The target is a DUF3617 family protein from the Rhizobium/Agrobacterium group.

Target sequence: MKCCLYTAIALTYLGITGAAFADETPFLQSLAGDWIGGGMMKRSTSSSPINLDCNFKTQASGEALSMKGTCRGMIVITRAVSASIKANGTQYAGTYIGPSGGISGLQGKRSGEAINLAVRWSRVINGDRSATMTIQRVDANAIRIRTVDKDPTSGQQVVTSEINLRRD

Starting minibinder sequence: MPKMTDAERDELLLEVFGDFLDEFLKANPGFSEARDRRIQRDALEFSEGVPPDISREQLRRDAEAYAEYLRRKYAQ

Here is the predicted structure of the unmutated complex.
Amino acid sequence: MKCCLYTAIALTYLGITGAAFADETPFLQSLAGDWIGGGMMKRSTSSSPINLDCNFKTQASGEALSMKGTCRGMIVITRAVSASIKANGTQYAGTYIGPSGGISGLQGKRSGEAINLAVRWSRVINGDRSATMTIQRVDANAIRIRTVDKDPTSGQQVVTSEINLRRD
Amino acid sequence: MPKMTDAERDELLLEVFGDFLDEFLKANPGFSEARDRRIQRDALEFSEGVPPDISREQLRRDAEAYAEYLRRKYAQ
């Protein structure tokens, strides 16, 4: 048995194993493209659903995603909606601009196939400025965007919008 | 001449037809998905025909009159 007197120096590995950060780039790139679909929205947690047809364009750049779209429904919606989010690890932050033009805050994280975002509306909606939004990759060609808000009277969680998109 | 922004116009139309839809569905609980789609399509067609320079007051009057027309058309 040959004895090797000199062992490898243990000093050299600390710098290389520095941040093992989650890389959101592949997930976000999988959401990029042109999307068509629709679903519904409610004006409040107690309102009737309004049917929507929508077109969205999404762009991914590094760990950032931007989304722009228009929807049509019971009225002519001549305004774009947009969102911009950026990842740091699996944590996300960004903004949503709805048809009324106010800037709402988005903050949350990805879990599996879904980015789960706390929403801070630009104004009081359904009794406070809070809601949740989920951007879910259903599969390679399908995205679902859902908003859930609390009914201020009953305290129940209500789906106040759901948009189902397929790759155009 | 000052006019409503697109956002202000859409908000007014959504208010009028949204209130109509809420009241109509409560009064007509035998709702079918096909009827709801037709109602909402008719409201969209009205909205697409709105003149761009209409006053807020005139638009509300016209939209409320059209909502009453829809109530009669789809009631029963």
């Amino acid at each position: 048995m040959k004895c090797c007197l000199y062992t490898a120096i243990a000093l050299t590995y600390l710098g290389i194993t520095g941040a093992a950060f989650a890389d959101e780039t592949p997930f976000l790139q999988s959401l990029a493209g042109d999307w068509i679909g629709g679903g519904m929205m409610k004006r409040s947690t107690s309102s009737s659903p309004i049917n929507l047809d929508c077109n969205f364009k999404t762009q991914a750049s590094g760990e950032a995603l931007s989304m722009k779209g228009t929807c049509r429904g019971m009225i002519v919606i001549t305004r774009a909606v947009s969102a911009s989010i950026k990842a740091n690890g699996t944590q996300y932050a960004g903004t949503y601009i709805g048809p009324s033009g106010g800037i709402s805050g988005l903050q949350g994280k990805r879990s599996g196939e879904a980015i789960n975002l706390a929403v801070r509306w630009s104004r009081v909606i359904n009794g406070d400025r809070s809601a949740t939004m989920t951007i879910q990759r259903v599969d390679a060609n399908a995205i679902r965007i859902r908003t859930v808000d609390k009914d201020p009277t009953s305290g129940q969680q209500v789906v106040t919008s759901e948009i189902n998109l397929r790759r155009d | 001449m000052p006019k409503m922004t697109d956002a202000e116009r859409d908000e007014l139309l959504l208010e009028v037809f949204g209130d109509f839809l809420d009241e109509f569905l409560k009064a007509n609980p035998g709702f079918s998905e096909a009827r709801d789609r037709r109602i909402q399509r008719d409201a969209l067609e009205f909205s697409e025909g709105v003149p761009p320079d209409i006053s807020r007051e005139q638009l509300r009057r016209d939209a409320e009159a059209y909502a009453e027309y829809l109530r009669r058309k789809y009631a029963q």

All structures and outcomes here are model predictions, and none has been checked by experiment.

## Candidate 1

What happens with arginine in place of Gly18 in the binder's first helix and tyrosine in place of Leu44 in its second?

Predicted affinity decreases sharply against the starting design, which remains the reference, or best design so far. Gly18's backbone hydrogen bonds to target Arg43, and Leu44 lies against the target's Gly73–Val76 loop. The edited binder cannot be placed reliably. Crowding is plausible, but neither edit can be blamed alone.

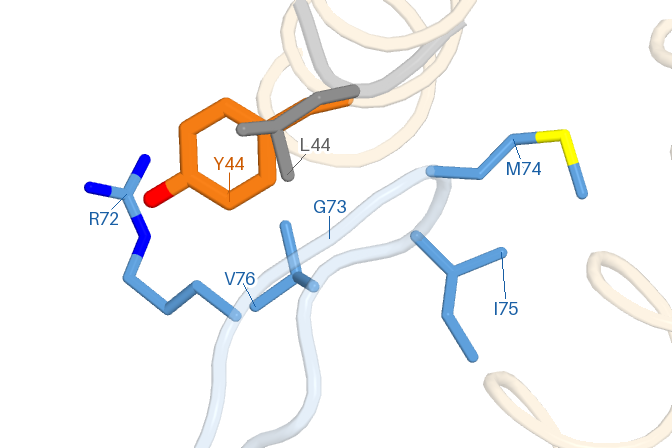
Tyrosine (orange) in place of Leu44 (gray), overlaid on the earlier pose, with target Arg72 to Val76 in blue. Here and below, any dashes link polar atoms that lie close in one sampled model; the text goes by what most predictions agree on, which may be fewer bonds.

## Candidate 2

How does asparagine in place of Asp36, in the second helix, fare?

It outperforms in silico and becomes the reference. Asp36 only grazes target Pro49 and Asn51, and asparagine makes no lasting contact, so the local contacts do not explain the gain. Elsewhere, binder Asp10 gains a hydrogen bond to target Thr78.

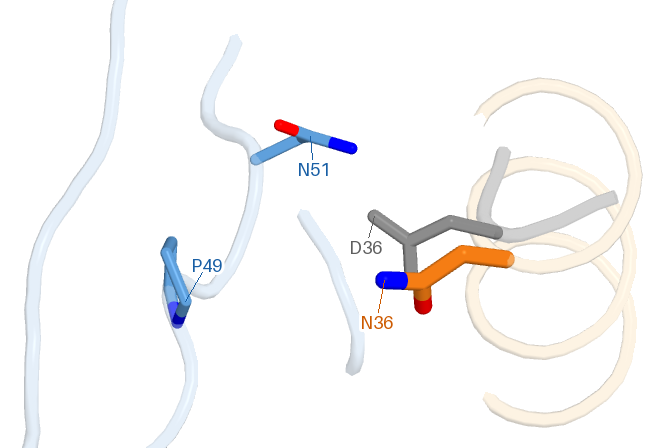
Asparagine in place of Asp36, with target Pro49 and Asn51.

## Candidate 3

What does tryptophan in place of Glu11, in the first helix, do?

The modelled interaction gets weaker, so Glu11 stays. Glutamate has no stable partner on the target, whereas tryptophan rests against target Ser100. That added contact leaves the decline unexplained.

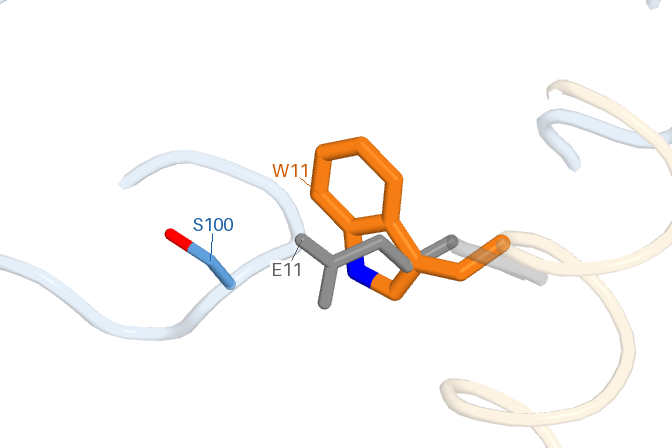
Tryptophan in place of Glu11, with target Ser100.

## Candidate 4

What follows from phenylalanine in place of Leu44 and alanine in place of Glu48, both in the second helix?

The pair is expected to reduce affinity and is dropped. Phenylalanine reaches target Arg72, but the backbone hydrogen bond to target Met74 disappears, and alanine cannot keep Glu48's salt bridge to Arg72. Binder Asp10 also loses its hydrogen bonds to target Thr78. Any of these losses could contribute.

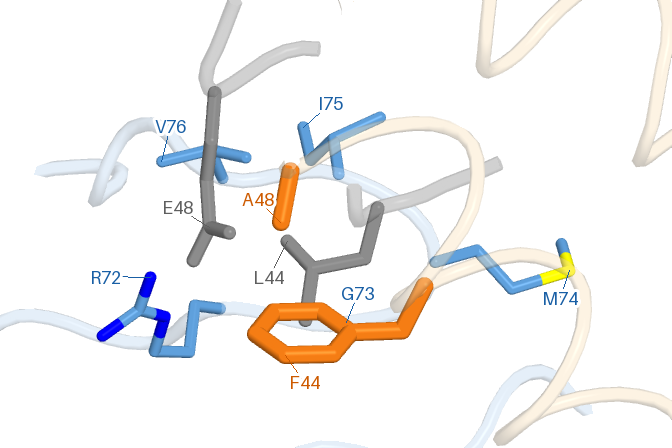
Phenylalanine in place of Leu44 and alanine in place of Glu48, with target Arg72 to Val76.

## Candidate 5

How does leucine in place of Gln40, in the second helix, compare?

It underperforms badly in silico and is discarded. Gln40 hydrogen bonds to the backbone of target Pro49 and Asn51 and touches Met74. With leucine, no reliable binding arrangement emerges, probably because a hydrocarbon side chain cannot supply those bonds.

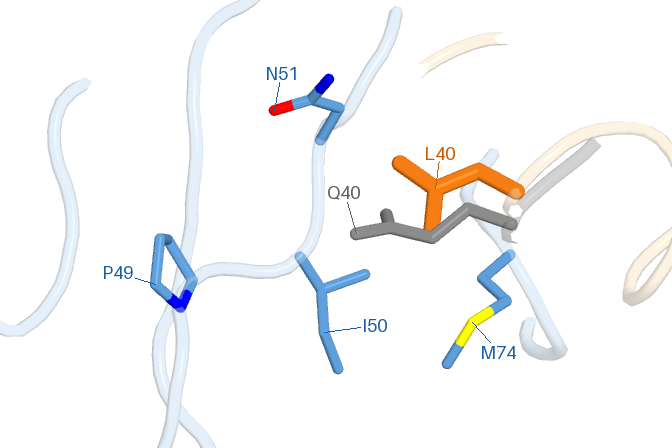
Leucine in place of Gln40, with target Pro49, Ile50, Asn51 and Met74.

## Candidate 6

What is the effect of glutamate in place of Asp22, in the first helix?

Predicted affinity decreases greatly, and Asp22 stays. Glutamate keeps the contacts with target Ser47 and Ser48 but loses the salt bridge to target Arg43, while binder Leu21 stops packing against Ser48. The charge is unchanged, so side-chain length seems to matter.

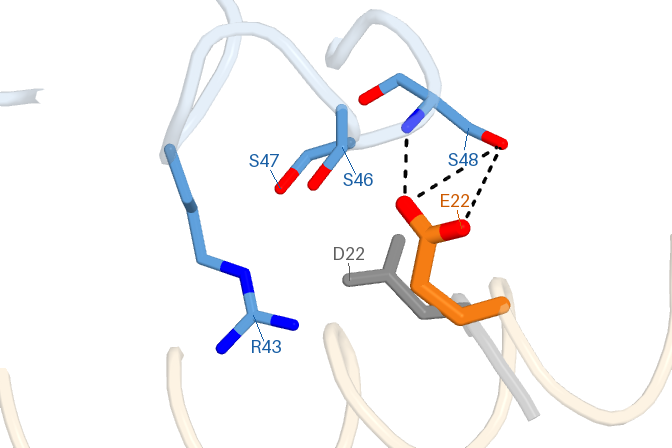
Glutamate in place of Asp22, with target Arg43 and Ser46 to Ser48.

## Candidate 7

What if tryptophan in place of Glu11 accompanies phenylalanine in place of Leu44?

The modelled interaction gets much weaker, and the reference stands. Tryptophan now meets target Arg79 and phenylalanine meets target Arg72. However, position 44 loses its backbone bond to target Met74, and binder Glu48 loses its salt bridge to Arg72. The new packing may not repay those polar losses.

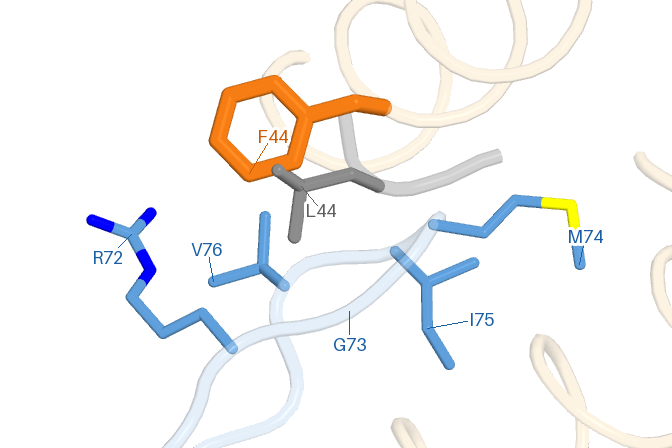
Phenylalanine in place of Leu44, with target Arg72 to Val76.

## Candidate 8

How does asparagine in place of Leu25, in the first helix, fare alongside phenylalanine in place of Leu44?

Predicted affinity increases, and both edits enter the reference. Leu25 only brushes target Ser48, whereas asparagine's amide hydrogen bonds to it. Binder Leu21 and Asp22 gain bonds to the same loop. Phenylalanine reaches target Arg72 while keeping the backbone bond to target Met74. The richer polar network may explain the gain, though neither edit is tested alone.

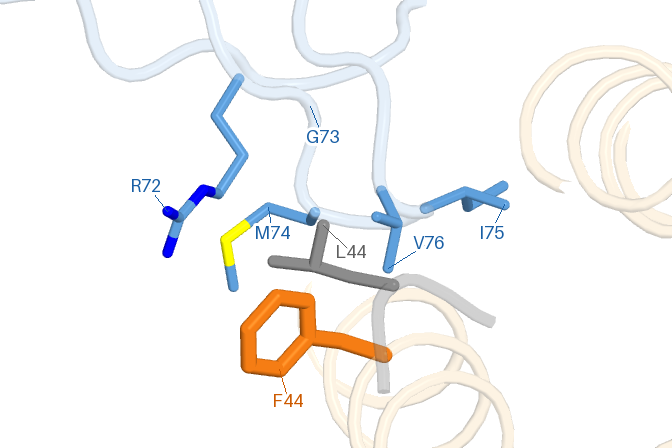
Phenylalanine in place of Leu44, beside target Arg72 to Val76.

## Candidate 9

What comes of serine in place of Leu21, in the first helix, with histidine in place of Gln40?

Together they are expected to reduce affinity substantially, and neither is kept. Serine loses Leu21's packing and backbone bond with target Ser48. Histidine still touches target Ile50 and Met74 but lacks glutamine's hydrogen bonds to Pro49 and Asn51. Either loss could be responsible.

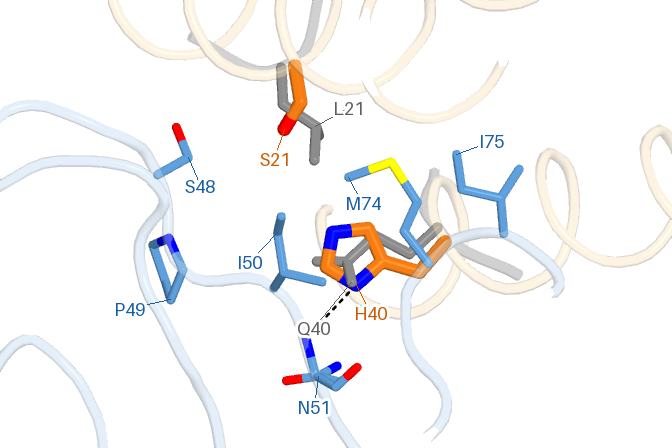
Serine in place of Leu21 and histidine in place of Gln40, with target Ser48 to Asn51, Met74 and Ile75.

## Candidate 10

What does arginine in place of Ala43, in the second helix, do?

This candidate underperforms by a wide margin in silico and is set aside. Alanine lightly touches target Met74, and with arginine the complex has no dependable predicted structure. A long, charged side chain probably fits poorly beside that nonpolar residue.

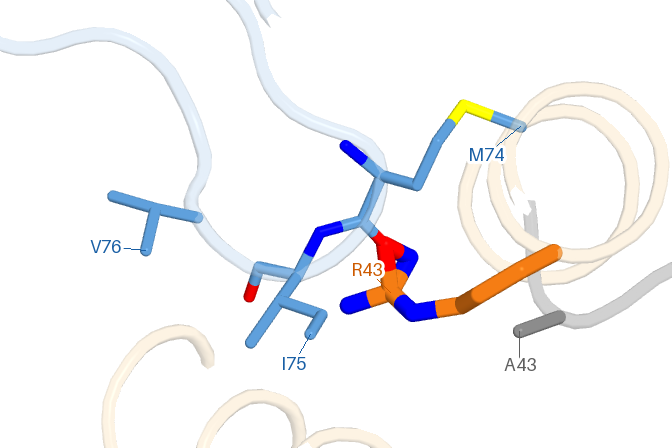
Arginine in place of Ala43, with target Met74, Ile75 and Val76.

## Candidate 11

How does the binder respond to glutamate in place of Leu21?

Its predicted affinity decreases steeply, so leucine stays. Glutamate still lies against target Ser48, but the backbone hydrogen bond to it is gone. Placing a charge at a formerly nonpolar site may add to the cost.

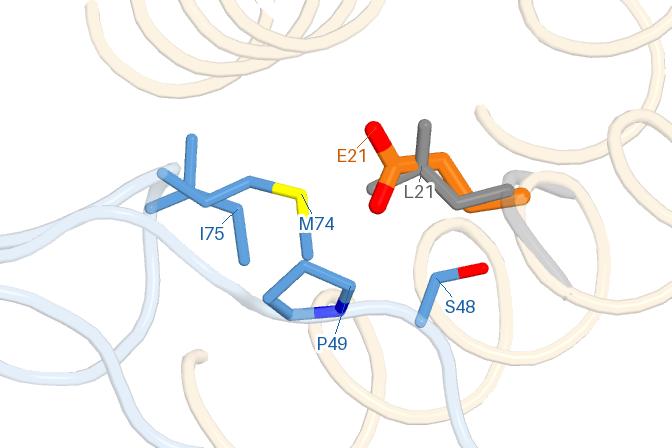
Glutamate in place of Leu21, with target Ser48, Pro49, Met74 and Ile75.

## Candidate 12

What about isoleucine in place of Phe17, in the first helix?

The edit is expected to reduce affinity and is not retained. Phe17 has no persistent target contact in this reference, while isoleucine touches target Met74. Contacts do not account for the result, although a beta-branched residue may suit the helix less well.

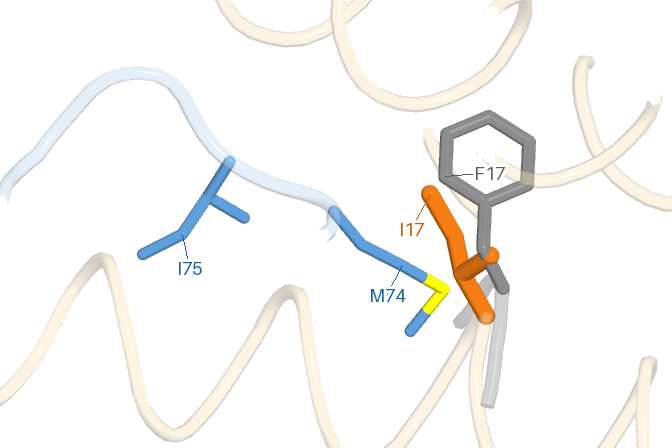
Isoleucine in place of Phe17, with target Met74 and Ile75.

## Candidate 13

What results from glutamate in place of Ala7, in the first helix, plus histidine in place of Gln40?

The modelled interaction gets weaker, leaving the reference unchanged. Unlike alanine, glutamate engages target Arg79 through packing and a backbone hydrogen bond. Histidine keeps a bond to the backbone of target Asn51, but both it and binder Asn36 lose their hold on target Pro49, which may outweigh the gain.

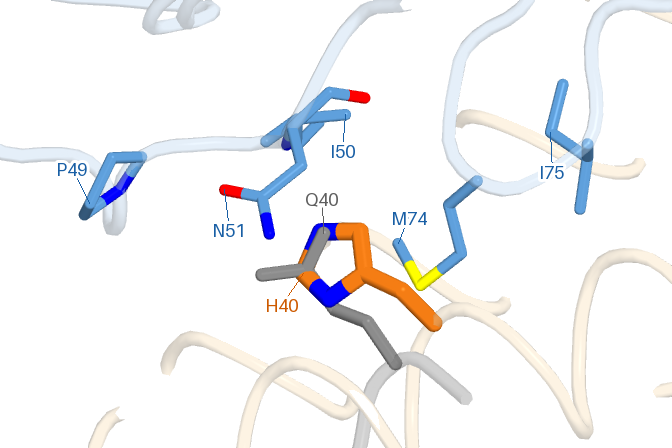
Histidine in place of Gln40, with target Pro49 to Asn51, Met74 and Ile75.

## Candidate 14

How does glutamate in place of Gly18 compare?

It underperforms heavily in silico, so glycine remains. The backbone bond to target Arg43 survives, and glutamate adds a salt bridge to it and packing against target Ile50 and Met74. These apparent gains do not explain the outcome; perhaps a larger side chain is costly to bury here.

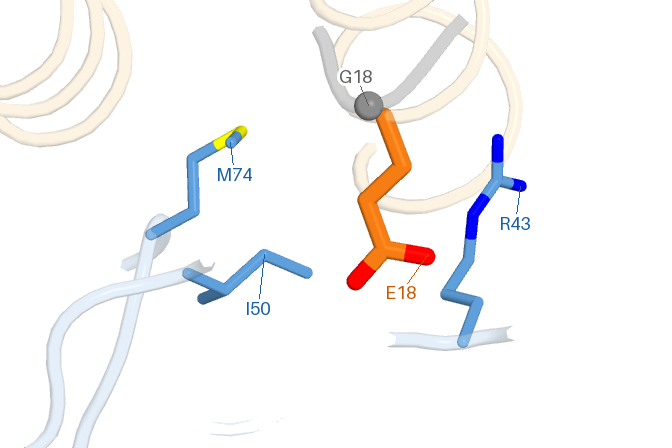
Glutamate in place of Gly18, with target Arg43, Ile50 and Met74.

## Candidate 15

What happens with tyrosine in place of Leu13, in the first helix, and leucine in place of Phe31, in the following loop?

Predicted affinity decreases, and both edits are dropped. Tyrosine, like Leu13, only skims the target around Ile75, while Leu31 loses the aromatic ring's contact with target Pro49. That loss may contribute, despite a new salt bridge from binder Glu11 to target Arg79.

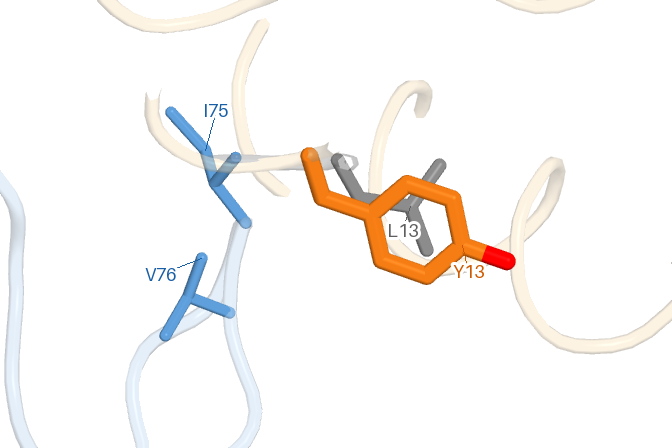
Tyrosine in place of Leu13, with target Ile75 and Val76.

## Candidate 16

What is the effect of tryptophan in place of Asp10, in the first helix?

The modelled interaction gets stronger, making this the reference. Asp10 scarcely reaches target Val76, whereas tryptophan spreads across target Ile75, Ile77, Arg79 and Pro99. Its broad ring likely suits this largely nonpolar patch. Binder Leu13 and Ser47 also regain packing with target Ile75, as does binder Leu21 with target Met74.

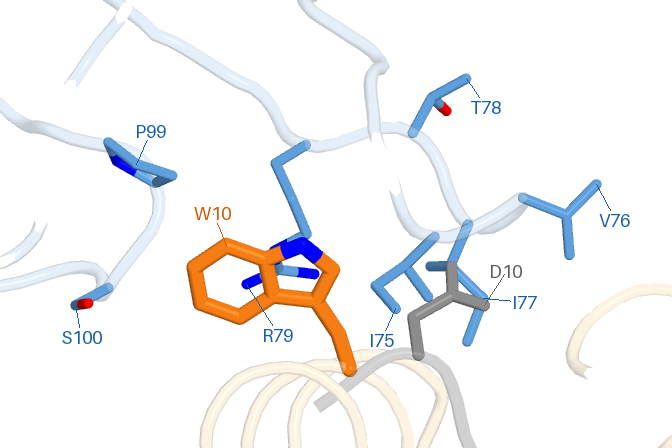
Tryptophan in place of Asp10, with target Ile75 to Arg79, Pro99 and Ser100.

## Candidate 17

How does threonine in place of Asn36 fare?

It is expected to reduce affinity markedly, so asparagine stays. In this reference, Asn36 hydrogen bonds to the backbone of target Pro49, but threonine makes no stable contact. Binder Phe31 also loses Pro49, and binder Gln40 loses its packing with target Ile50 and a bond to Asn51. Asparagine may therefore support its neighbours.

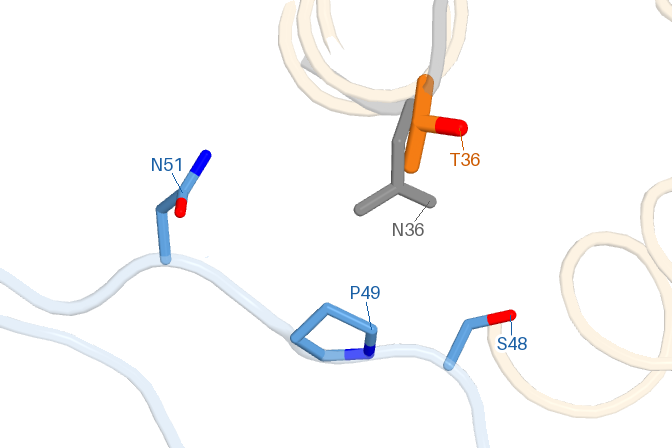
Threonine in place of Asn36, with target Ser48, Pro49 and Asn51.

## The resulting design

Candidate 16 is the best overall and far outperforms the start in silico. It carries tryptophan in place of Asp10, asparagine in place of both Leu25 and Asp36, and phenylalanine in place of Leu44.

Final sequence: MPKMTDAERWELLLEVFGDFLDEFNKANPGFSEARNRRIQRDAFEFSEGVPPDISREQLRRDAEAYAEYLRRKYAQ

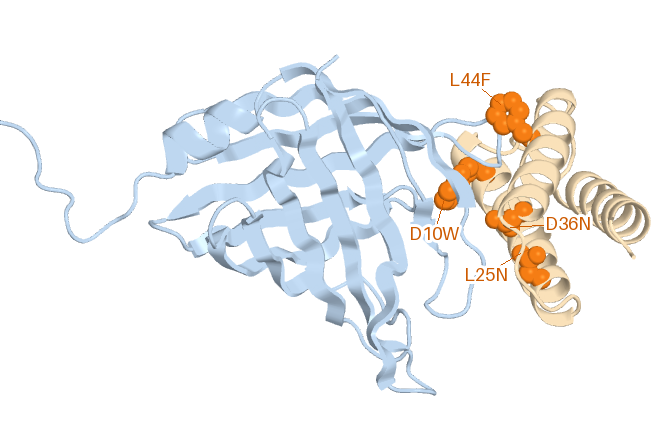
The final complex, with the target pale blue, the binder pale orange and the side chains that differ from the start as orange spheres.

## What this target wants

The predictions favor nonpolar cover for the target's Met74–Ile77 loop: a large aromatic at binder position 10, supported by Leu13, Phe17, Leu21 and a small Ala43. Binder Phe44 also sits here, but its only favorable trial includes Asn25 and preserves the backbone bond to target Met74.

They also favor closely fitted polar groups. Binder Asp19 and Asp22 pair with target Arg43, binder Asp22 and Asn25 bond to target Ser48, and the amides of binder Asn36 and Gln40 hold the target backbone around Pro49, with binder Phe31 packing alongside.

On the binder, the predictions argue against long, charged side chains at positions 18, 21 and 43, lengthening Asp22, or giving up the amides at 36 and 40. Extra contacts alone, as with Trp11 or Glu18, do not ensure higher predicted affinity.